# Designing a nanobody against copper resistance protein C

The nanobody in this study covers a patch of loops and adjoining β-strands on bacterial copper resistance protein C. The surface is chemically mixed, with hydrophobic side chains lying beside polar and positively charged ones. All structures and effects described here come from computer models, and none has been checked by experiment.

Target sequence: MLLNRTSFVTLFAAGMLVSALAQAHPKLVSSTPAEGSEGAAPAKIELHFSENLVTQFSGAKLVMTAMPGMEHSPMAVKAAVSGGGDPKTMVITPASPLTAGTYKVDWRAVSSDTHPITGSVTFKVK

Starting nanobody: QVQLVESGGGVVQTGDSLMLSCTVSGHLSSKAVLGWFRQTPRKQREFVAAITRTGGAAIYGNSVKGRFTVSRDNAKNMVYLRMNSLKPEDTAVYFCAVNEGPGRDFWDEDSYDYWGQGTQVTVSS

In silico complex, binder last:
């Protein structure tokens, strides 16, 4: 007796098999200070990304865009950029304590796909 | 001090391949980036490609992506630029350069601390 059970190729409802998209471009997940926040001067700014960064190709610039009572053109703020202990974290350390005002971090993130993604974070210091 | 010497330039035909070499002497920081730039009559140096000191990651300018490959031989202190499918638009003086610090703009010529003398590549129609 012969059973013909071959090869009906079942569709796989495994559905969520794969997130090959996991190597999509890096995205900013969170920051401290948070976007749009207002608070005390941070000693350092942390940017947390969705992917491990290639630190040699990643970076940021810190600018001041307003003082209390006066908006102005972006003014560069001296800061060092380094990796965090976590490979998904970028750290920006101001060279001097930040004064009251509005600040913007313009960042560039590069992961293993080597496609640069850019963005910014804005926060206020009281 | 870091010194860079390019070689391998020349005159080739459209569609040809060419490999440039850069001898790197001196001490490189662990975070160094080695870059290739090119200069055409438009005056500004154009970013071509960059590679990390270890060779672990490479990045390319849009005009050369898919055609050019940068590679690193740490044992011989060499950086290479393999140029395939050359076009007349690739005609330029090609420079090897070193950027010593992380977080600097790898595409910006002003971020590079040391430069070679350049080697001419000419692609005929």
């Amino acid at each position: 007796m012969l059973l013909n059970r071959t090869s009906f190729v079942t569709l796989f409802a495994a559905g969520m098999l794969v997130s090959a998209l996991a190597q999509a471009h890096p995205k900013l997940v969170s920051s401290t200070p948070a976007e749009g926040s207002e608070g005390a001067a941070p000693a350092k700014i942390e940017l947390h990304f969705s992917e491990n960064l290639v630190t040699q190709f990643s970076g940021a610039k810190l600018v001041m865009t307003a003082m209390p009572g006066m908006e102005h053109s972006p003014m560069a703020v001296k800061a060092a950029v380094s990796g965090g202990g976590d490979p998904k974290t970028m750290v920006i350390t101001p060279a001097s304590p930040l004064t009251a005002g509005t600040y913007k971090v313009d960042w560039r993130a590069v992961s293993s796909d080597t496609h640069p993604i850019t963005g910014s974070v804005t926060f206020k210091v009281k | 001090q870091v010194q860079l010497v390019e070689s391998g330039g020349g005159v080739v035909q459209t569609g040809d391949s060419l490999m440039l070499s850069c001898t790197v002497s001196g001490h490189l920081s662990s975070k160094a980036v080695l870059g290739w730039f090119r200069q055409t009559p438009r005056k500004q140096r154009e970013f071509v490609a960059a590679i990390t000191r270890t060779g672990g990651a490479a990045i390319y300018g849009n005009s050369v992506k898919g055609r050019f490959t940068v590679s690193r031989d740490n044992a011989k202190n060499m950086v290479y630029l393999r140029m395939n499918s050359l076009k007349p638009e690739d005609t330029a003086v090609y420079f090897c350069a070193v950027n010593e610090g992380p977080g600097r703009d790898f595409w910006d010529e002003d971020s590079y601390d040391y430069w070679g003398q350049g080697t001419q590549v000419t692609v005929s129609s």

Residues are numbered sequentially along each chain, without an antibody numbering scheme. In the starting model, all three of the binder's complementarity-determining regions (CDRs) meet at target Phe57, through Val33 of CDR1, Ala50, Thr52 and Ile59 of CDR2, and Phe106 of CDR3. Binder Phe106 and Trp107 lie against target Arg108, while binder Asp105 forms salt bridges with target Lys61 and Arg108. Each mutant is made from the best design so far and compared with it.

1. Ile59Leu, in CDR2, makes predicted affinity fall. The isoleucine rests against target Phe57, Thr114 and Pro116, whereas the mutant cannot be placed reliably on the target. Leucine has the same size but branches farther from the backbone, which suggests that shape matters here as well as hydrophobicity. Ile59 stays.

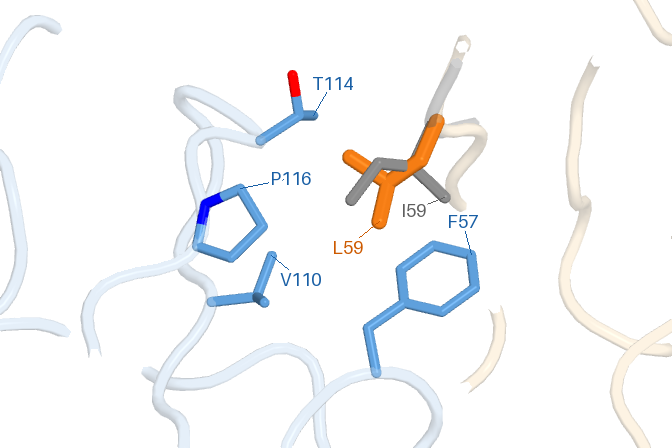
Ile59Leu, with the old side chain in gray, the new one in orange, and target Phe57, Val110, Thr114 and Pro116 in blue. In every panel, a dashed line is a polar contact in that particular model; a bond that most other predictions lack is treated as absent in the text.

2. With Arg104Leu in CDR3, predicted affinity falls. The arginine only grazes target Gln56 and Arg108, yet its replacement leaves the binding arrangement uncertain. Such faint contacts do not explain the loss, and the substitution is discarded.

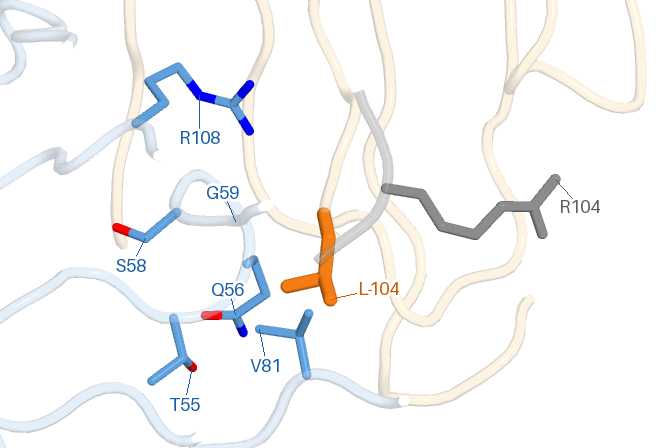
Arg104Leu, shown with target residues including Thr55, Gln56 and Arg108.

3. The next mutant carries Phe106Gln in CDR3, and its predicted affinity falls. The original ring lies against target Phe57 and Arg108, both suitable partners for a flat aromatic surface. A flexible, polar amide probably suits this site less well, although the mutant's model is too uncertain to show its contacts. The starting design stands.

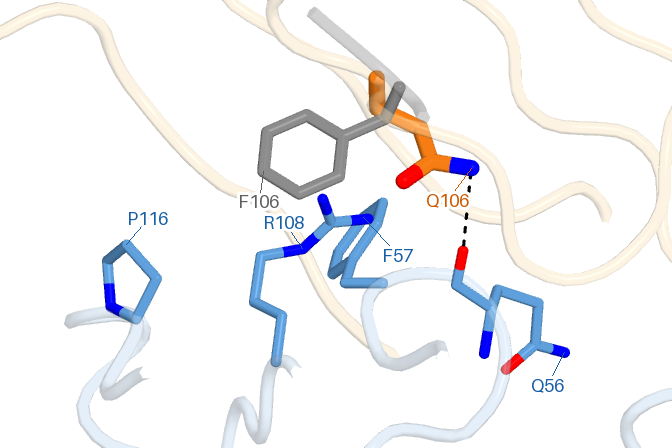
Phe106Gln beside target Gln56, Phe57, Arg108 and Pro116.

4. Thr52Ser, in CDR2, brings a fall in predicted affinity. Threonine contacts target Gln56 and Phe57, and with serine no dependable complex emerges. Serine keeps the hydroxyl but lacks the methyl group, which may supply packing or hold the side chain in position. Thr52 is retained.

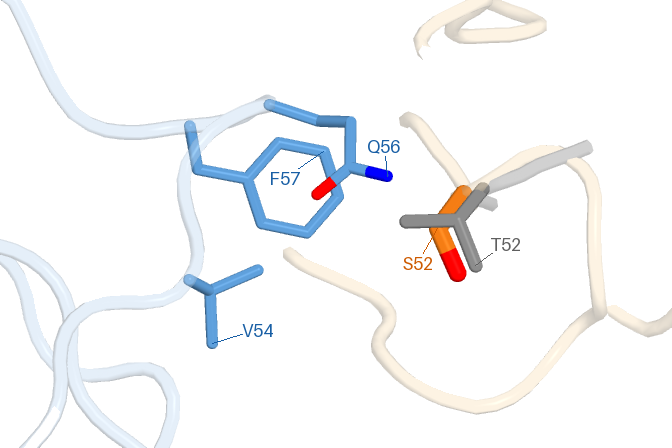
Thr52Ser with target Val54, Gln56 and Phe57.

5. For Ile59Ala, predicted affinity falls, and the nanobody's position on the target is again unclear. Alanine is probably too short to replace the surface that isoleucine offers to target Phe57, Thr114 and Pro116. The starting sequence remains the best design so far.

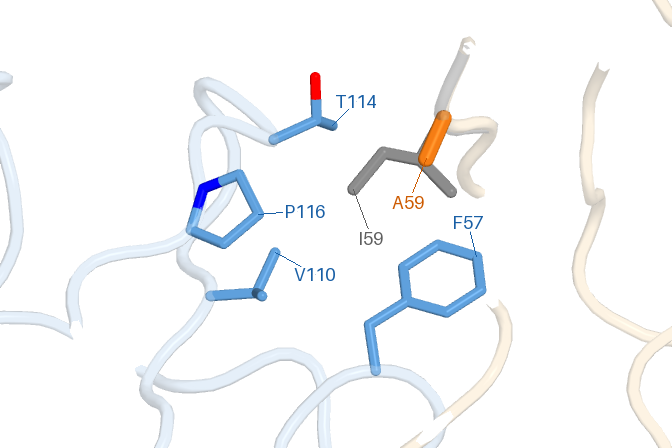
Ile59Ala, laid onto the earlier design's pose, near target Phe57, Val110, Thr114 and Pro116.

6. When Phe106Pro is introduced into CDR3, predicted affinity rises sharply. Proline keeps the contact with target Phe57 and gives up the one with Arg108. Its neighbors adjust: binder Asp105 now lies against target Arg108, and binder Trp107 reaches target Val110 and Pro116. Meanwhile binder Ala50 leaves target Phe57, and the salt bridge from Asp105 to target Lys61 disappears. Unlike glutamine, proline offers a compact nonpolar ring and restricts the backbone, so it may hold the loop in a better-fitting shape. The substitution is carried forward.

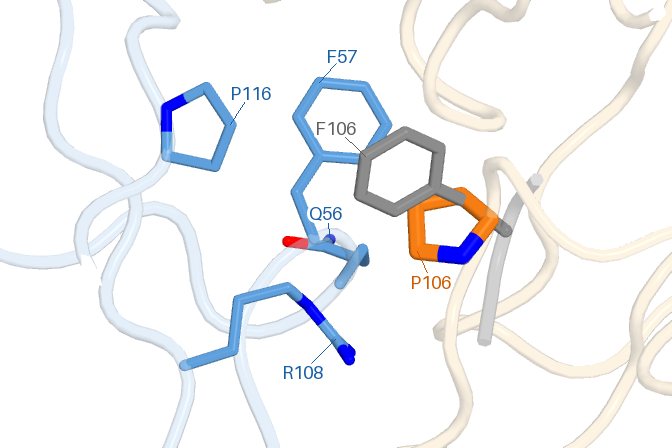
Phe106Pro beside target Gln56, Phe57, Arg108 and Pro116.

7. Lys31Asn alters CDR1, and predicted affinity rises. Both residues make only marginal contact with target Gln56, so the contacts offer no explanation. Removing a positive charge or shortening a flexible side chain could contribute. Asn31 joins the best design so far.

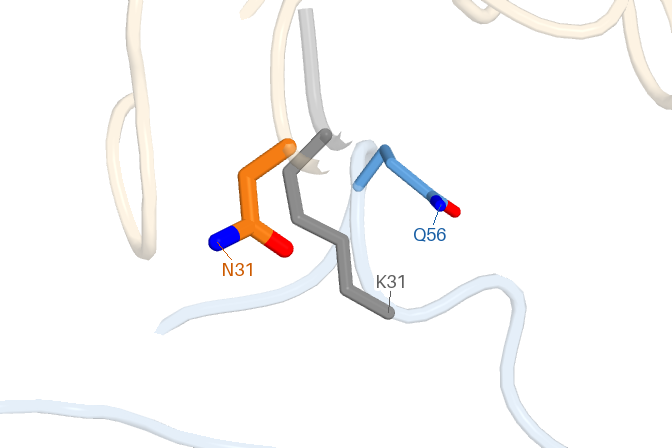
Lys31Asn near target Gln56.

8. Gly103Tyr, in CDR3, produces a large rise in predicted affinity. Where glycine merely skims the surface, tyrosine settles against target Thr55, Gly59, Val81, Ser82, Gly83 and Met90. It makes a main-chain hydrogen bond with the backbone of Thr55 and also hydrogen-bonds to the backbone of Gly83. The target's glycines probably leave room for the ring and keep backbone groups accessible. Binder Pro102 also gains contact with target Thr55. These gains appear to outweigh the contacts that binder Ala57, Ile59 and Trp107 lose with target Val54, Thr114 and Val110, respectively. Tyr103 is kept.

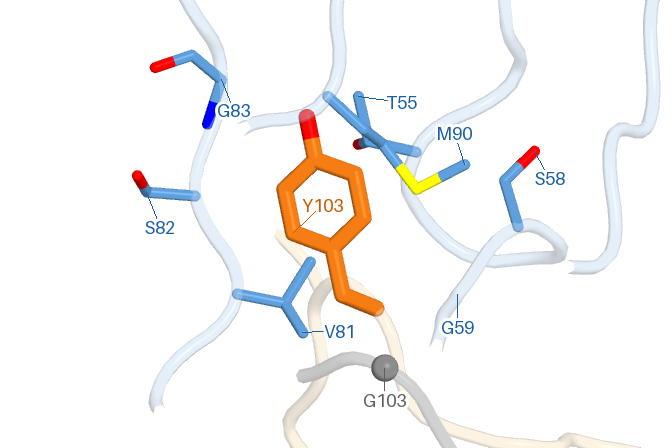
Gly103Tyr among target Thr55, Ser58, Gly59, Val81, Ser82, Gly83 and Met90.

9. In the Ile59Val mutant, predicted affinity falls. Valine is one carbon smaller and still touches target Phe57, but CDR3 is affected: Tyr103 loses contact with target Gly59, and Arg104 loses a backbone hydrogen bond to target Arg108. A new salt bridge from binder Asp108 to target Lys61 does not compensate. Isoleucine may help to seat the whole nanobody, and it stays.

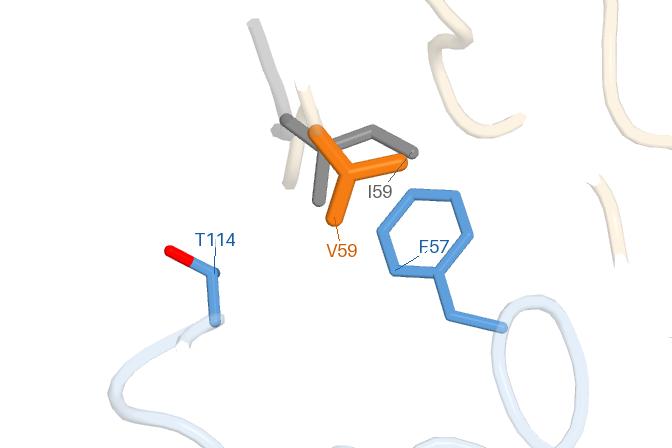
Ile59Val with target Phe57 and Thr114.

10. With Ala57Tyr in the binder's CDR2, predicted affinity rises. At this stage the alanine contacts only target Phe57. Tyrosine preserves that contact and extends to target Val54, Ser112 and Thr114. A broad ring with a polar tip plausibly suits this mixture of hydrophobic and hydroxyl-bearing loop residues. This mutant becomes the best design so far.

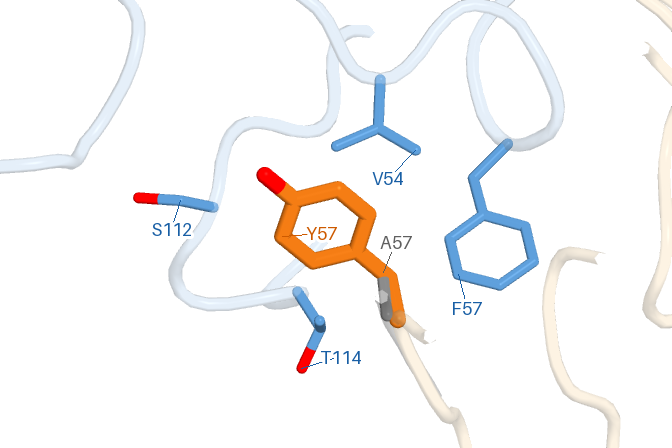
Binder Ala57Tyr with target Val54, Phe57, Ser112 and Thr114.

11. Tyr57Leu changes the same binder position, and predicted affinity falls steeply. Leucine still meets target Val54, Phe57 and Thr114 but misses Ser112. In CDR3, Pro102 parts from target Thr55, and Tyr103 loses both its contact with target Gly59 and its hydrogen bond to Gly83. Binder Trp107 regains target Val110 and binder Asp108 pairs with target Lys61, without restoring the balance. Part of the cost may therefore come from disturbing the Tyr103 site. Tyr57 is retained.

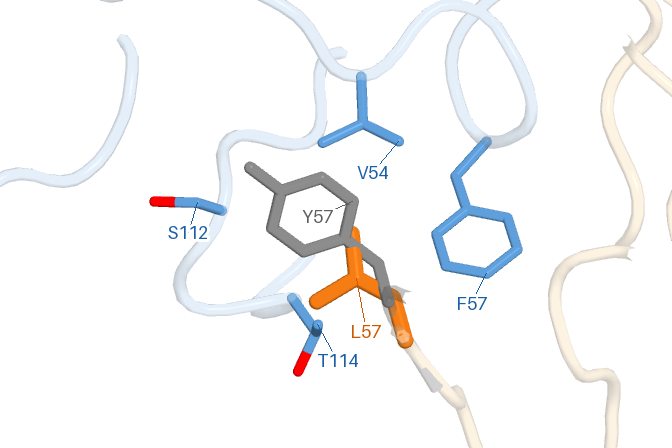
Binder Tyr57Leu with target Val54, Phe57, Ser112 and Thr114.

12. Asn31Asp, in CDR1, leaves predicted affinity essentially unchanged. The two similarly shaped residues both sit at the fringe of the interface, just brushing target Thr55 and Gln56. A negative charge seems to add nothing here, and the design keeps Asn31.

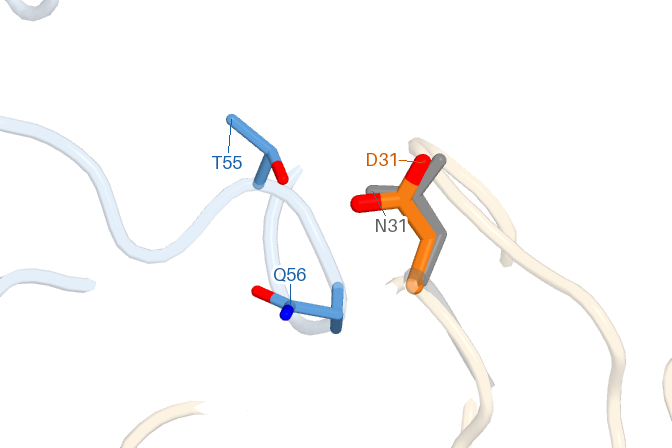
Asn31Asp near target Thr55 and Gln56.

13. Ile59Met causes a large fall in predicted affinity. Methionine maintains contact with target Phe57, but binder Tyr103 loses its hydrogen bond to target Gly83, and binder Asp105 and Trp107 lose their packing against target Arg108 and Pro116, respectively. In exchange, Tyr103 touches target Ser58 and Asp105 recovers its salt bridge with target Lys61. Taken with the leucine, alanine and valine mutants, this suggests that the site needs both the bulk and the β-branching of isoleucine. The mutant is set aside.

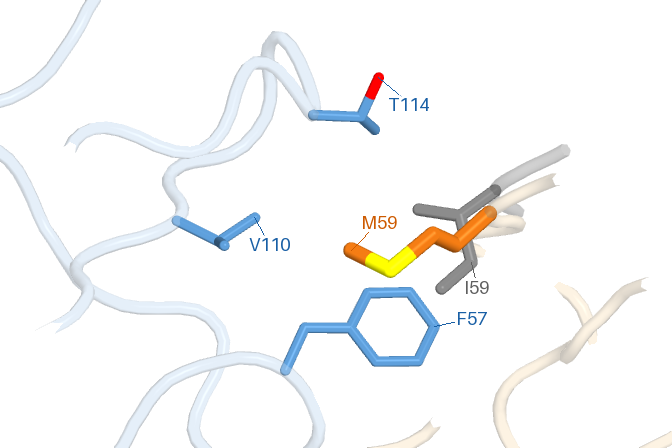
Ile59Met beside target Phe57, Val110 and Thr114.

14. After Tyr103Val in CDR3, predicted affinity falls sharply. Valine makes no persistent contact with the target, so the tyrosine's packing and its hydrogen bonds to target Thr55 and Gly83 are gone. Binder Pro102 also loses its hold on Thr55. Like glycine, valine appears to lack the reach to span this surface. Tyr103 stays.

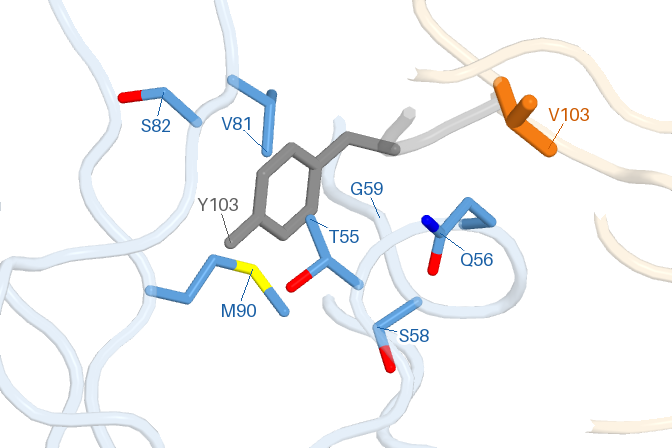
Tyr103Val, shown with target residues including Thr55, Gly59, Val81 and Met90.

15. For Tyr57Ile in CDR2, predicted affinity falls. Isoleucine retains target Val54 and Phe57 but reaches neither Ser112 nor Thr114, which supports the inference that tyrosine's wider coverage matters. The penalty is smaller than with leucine even though isoleucine covers less, perhaps because the CDR3 contacts survive. The substitution is not adopted.

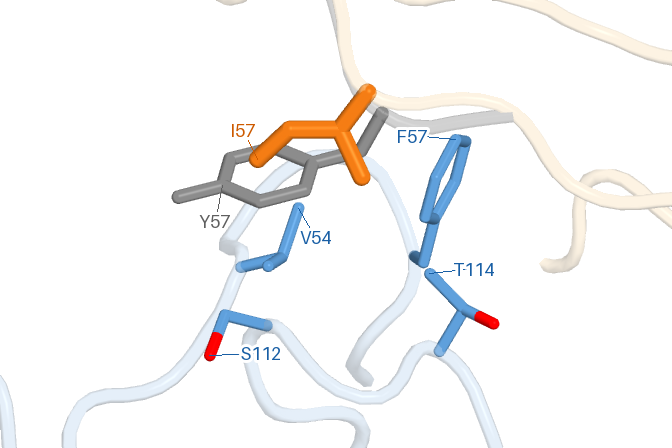
Binder Tyr57Ile with target Val54, Phe57, Ser112 and Thr114.

The best design overall combines Lys31Asn, Ala57Tyr, Gly103Tyr and Phe106Pro. Its predicted affinity is far above that of the starting nanobody, and its interface is modelled with confidence.

Final nanobody: QVQLVESGGGVVQTGDSLMLSCTVSGHLSSNAVLGWFRQTPRKQREFVAAITRTGGYAIYGNSVKGRFTVSRDNAKNMVYLRMNSLKPEDTAVYFCAVNEGPYRDPWDEDSYDYWGQGTQVTVSS

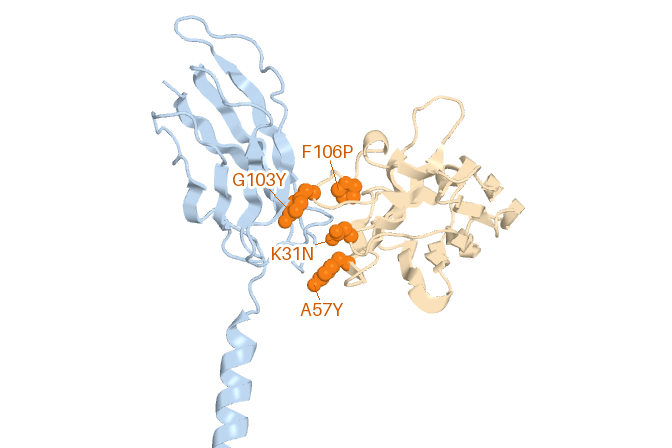
The whole final complex, with the target in pale blue, the binder in pale orange, and side chains that differ from the start as orange spheres.

Against this target, the predictions favor a binder that engages three neighboring sites. The first is target Phe57, surrounded by binder Val33, Thr52, Tyr57, Ile59 and Pro106. Here the models prefer β-branched threonine at 52 and isoleucine at 59, a wide-reaching aromatic residue at 57, and a rigid proline at 106. The second is the surface formed by target Thr55, Gly59, Val81 to Gly83 and Met90, which favors the ring and hydrogen bonds of a tyrosine at binder position 103, with Pro102 alongside. The third is target Arg108, held by a backbone hydrogen bond from binder Arg104, a salt bridge from Asp105, and packing from Trp107, which also covers target Pro116. At binder position 31, asparagine is preferred to lysine, and aspartate does about as well as asparagine.

The predictions argue against replacing binder Tyr57 or Tyr103 with smaller aliphatic residues, putting leucine at 104 or glutamine at 106, and assuming that conservative substitutions at 52 or 59 are harmless. They also give no reason to pursue a salt bridge to target Lys61 at the expense of packing and hydrogen bonds at the three main sites.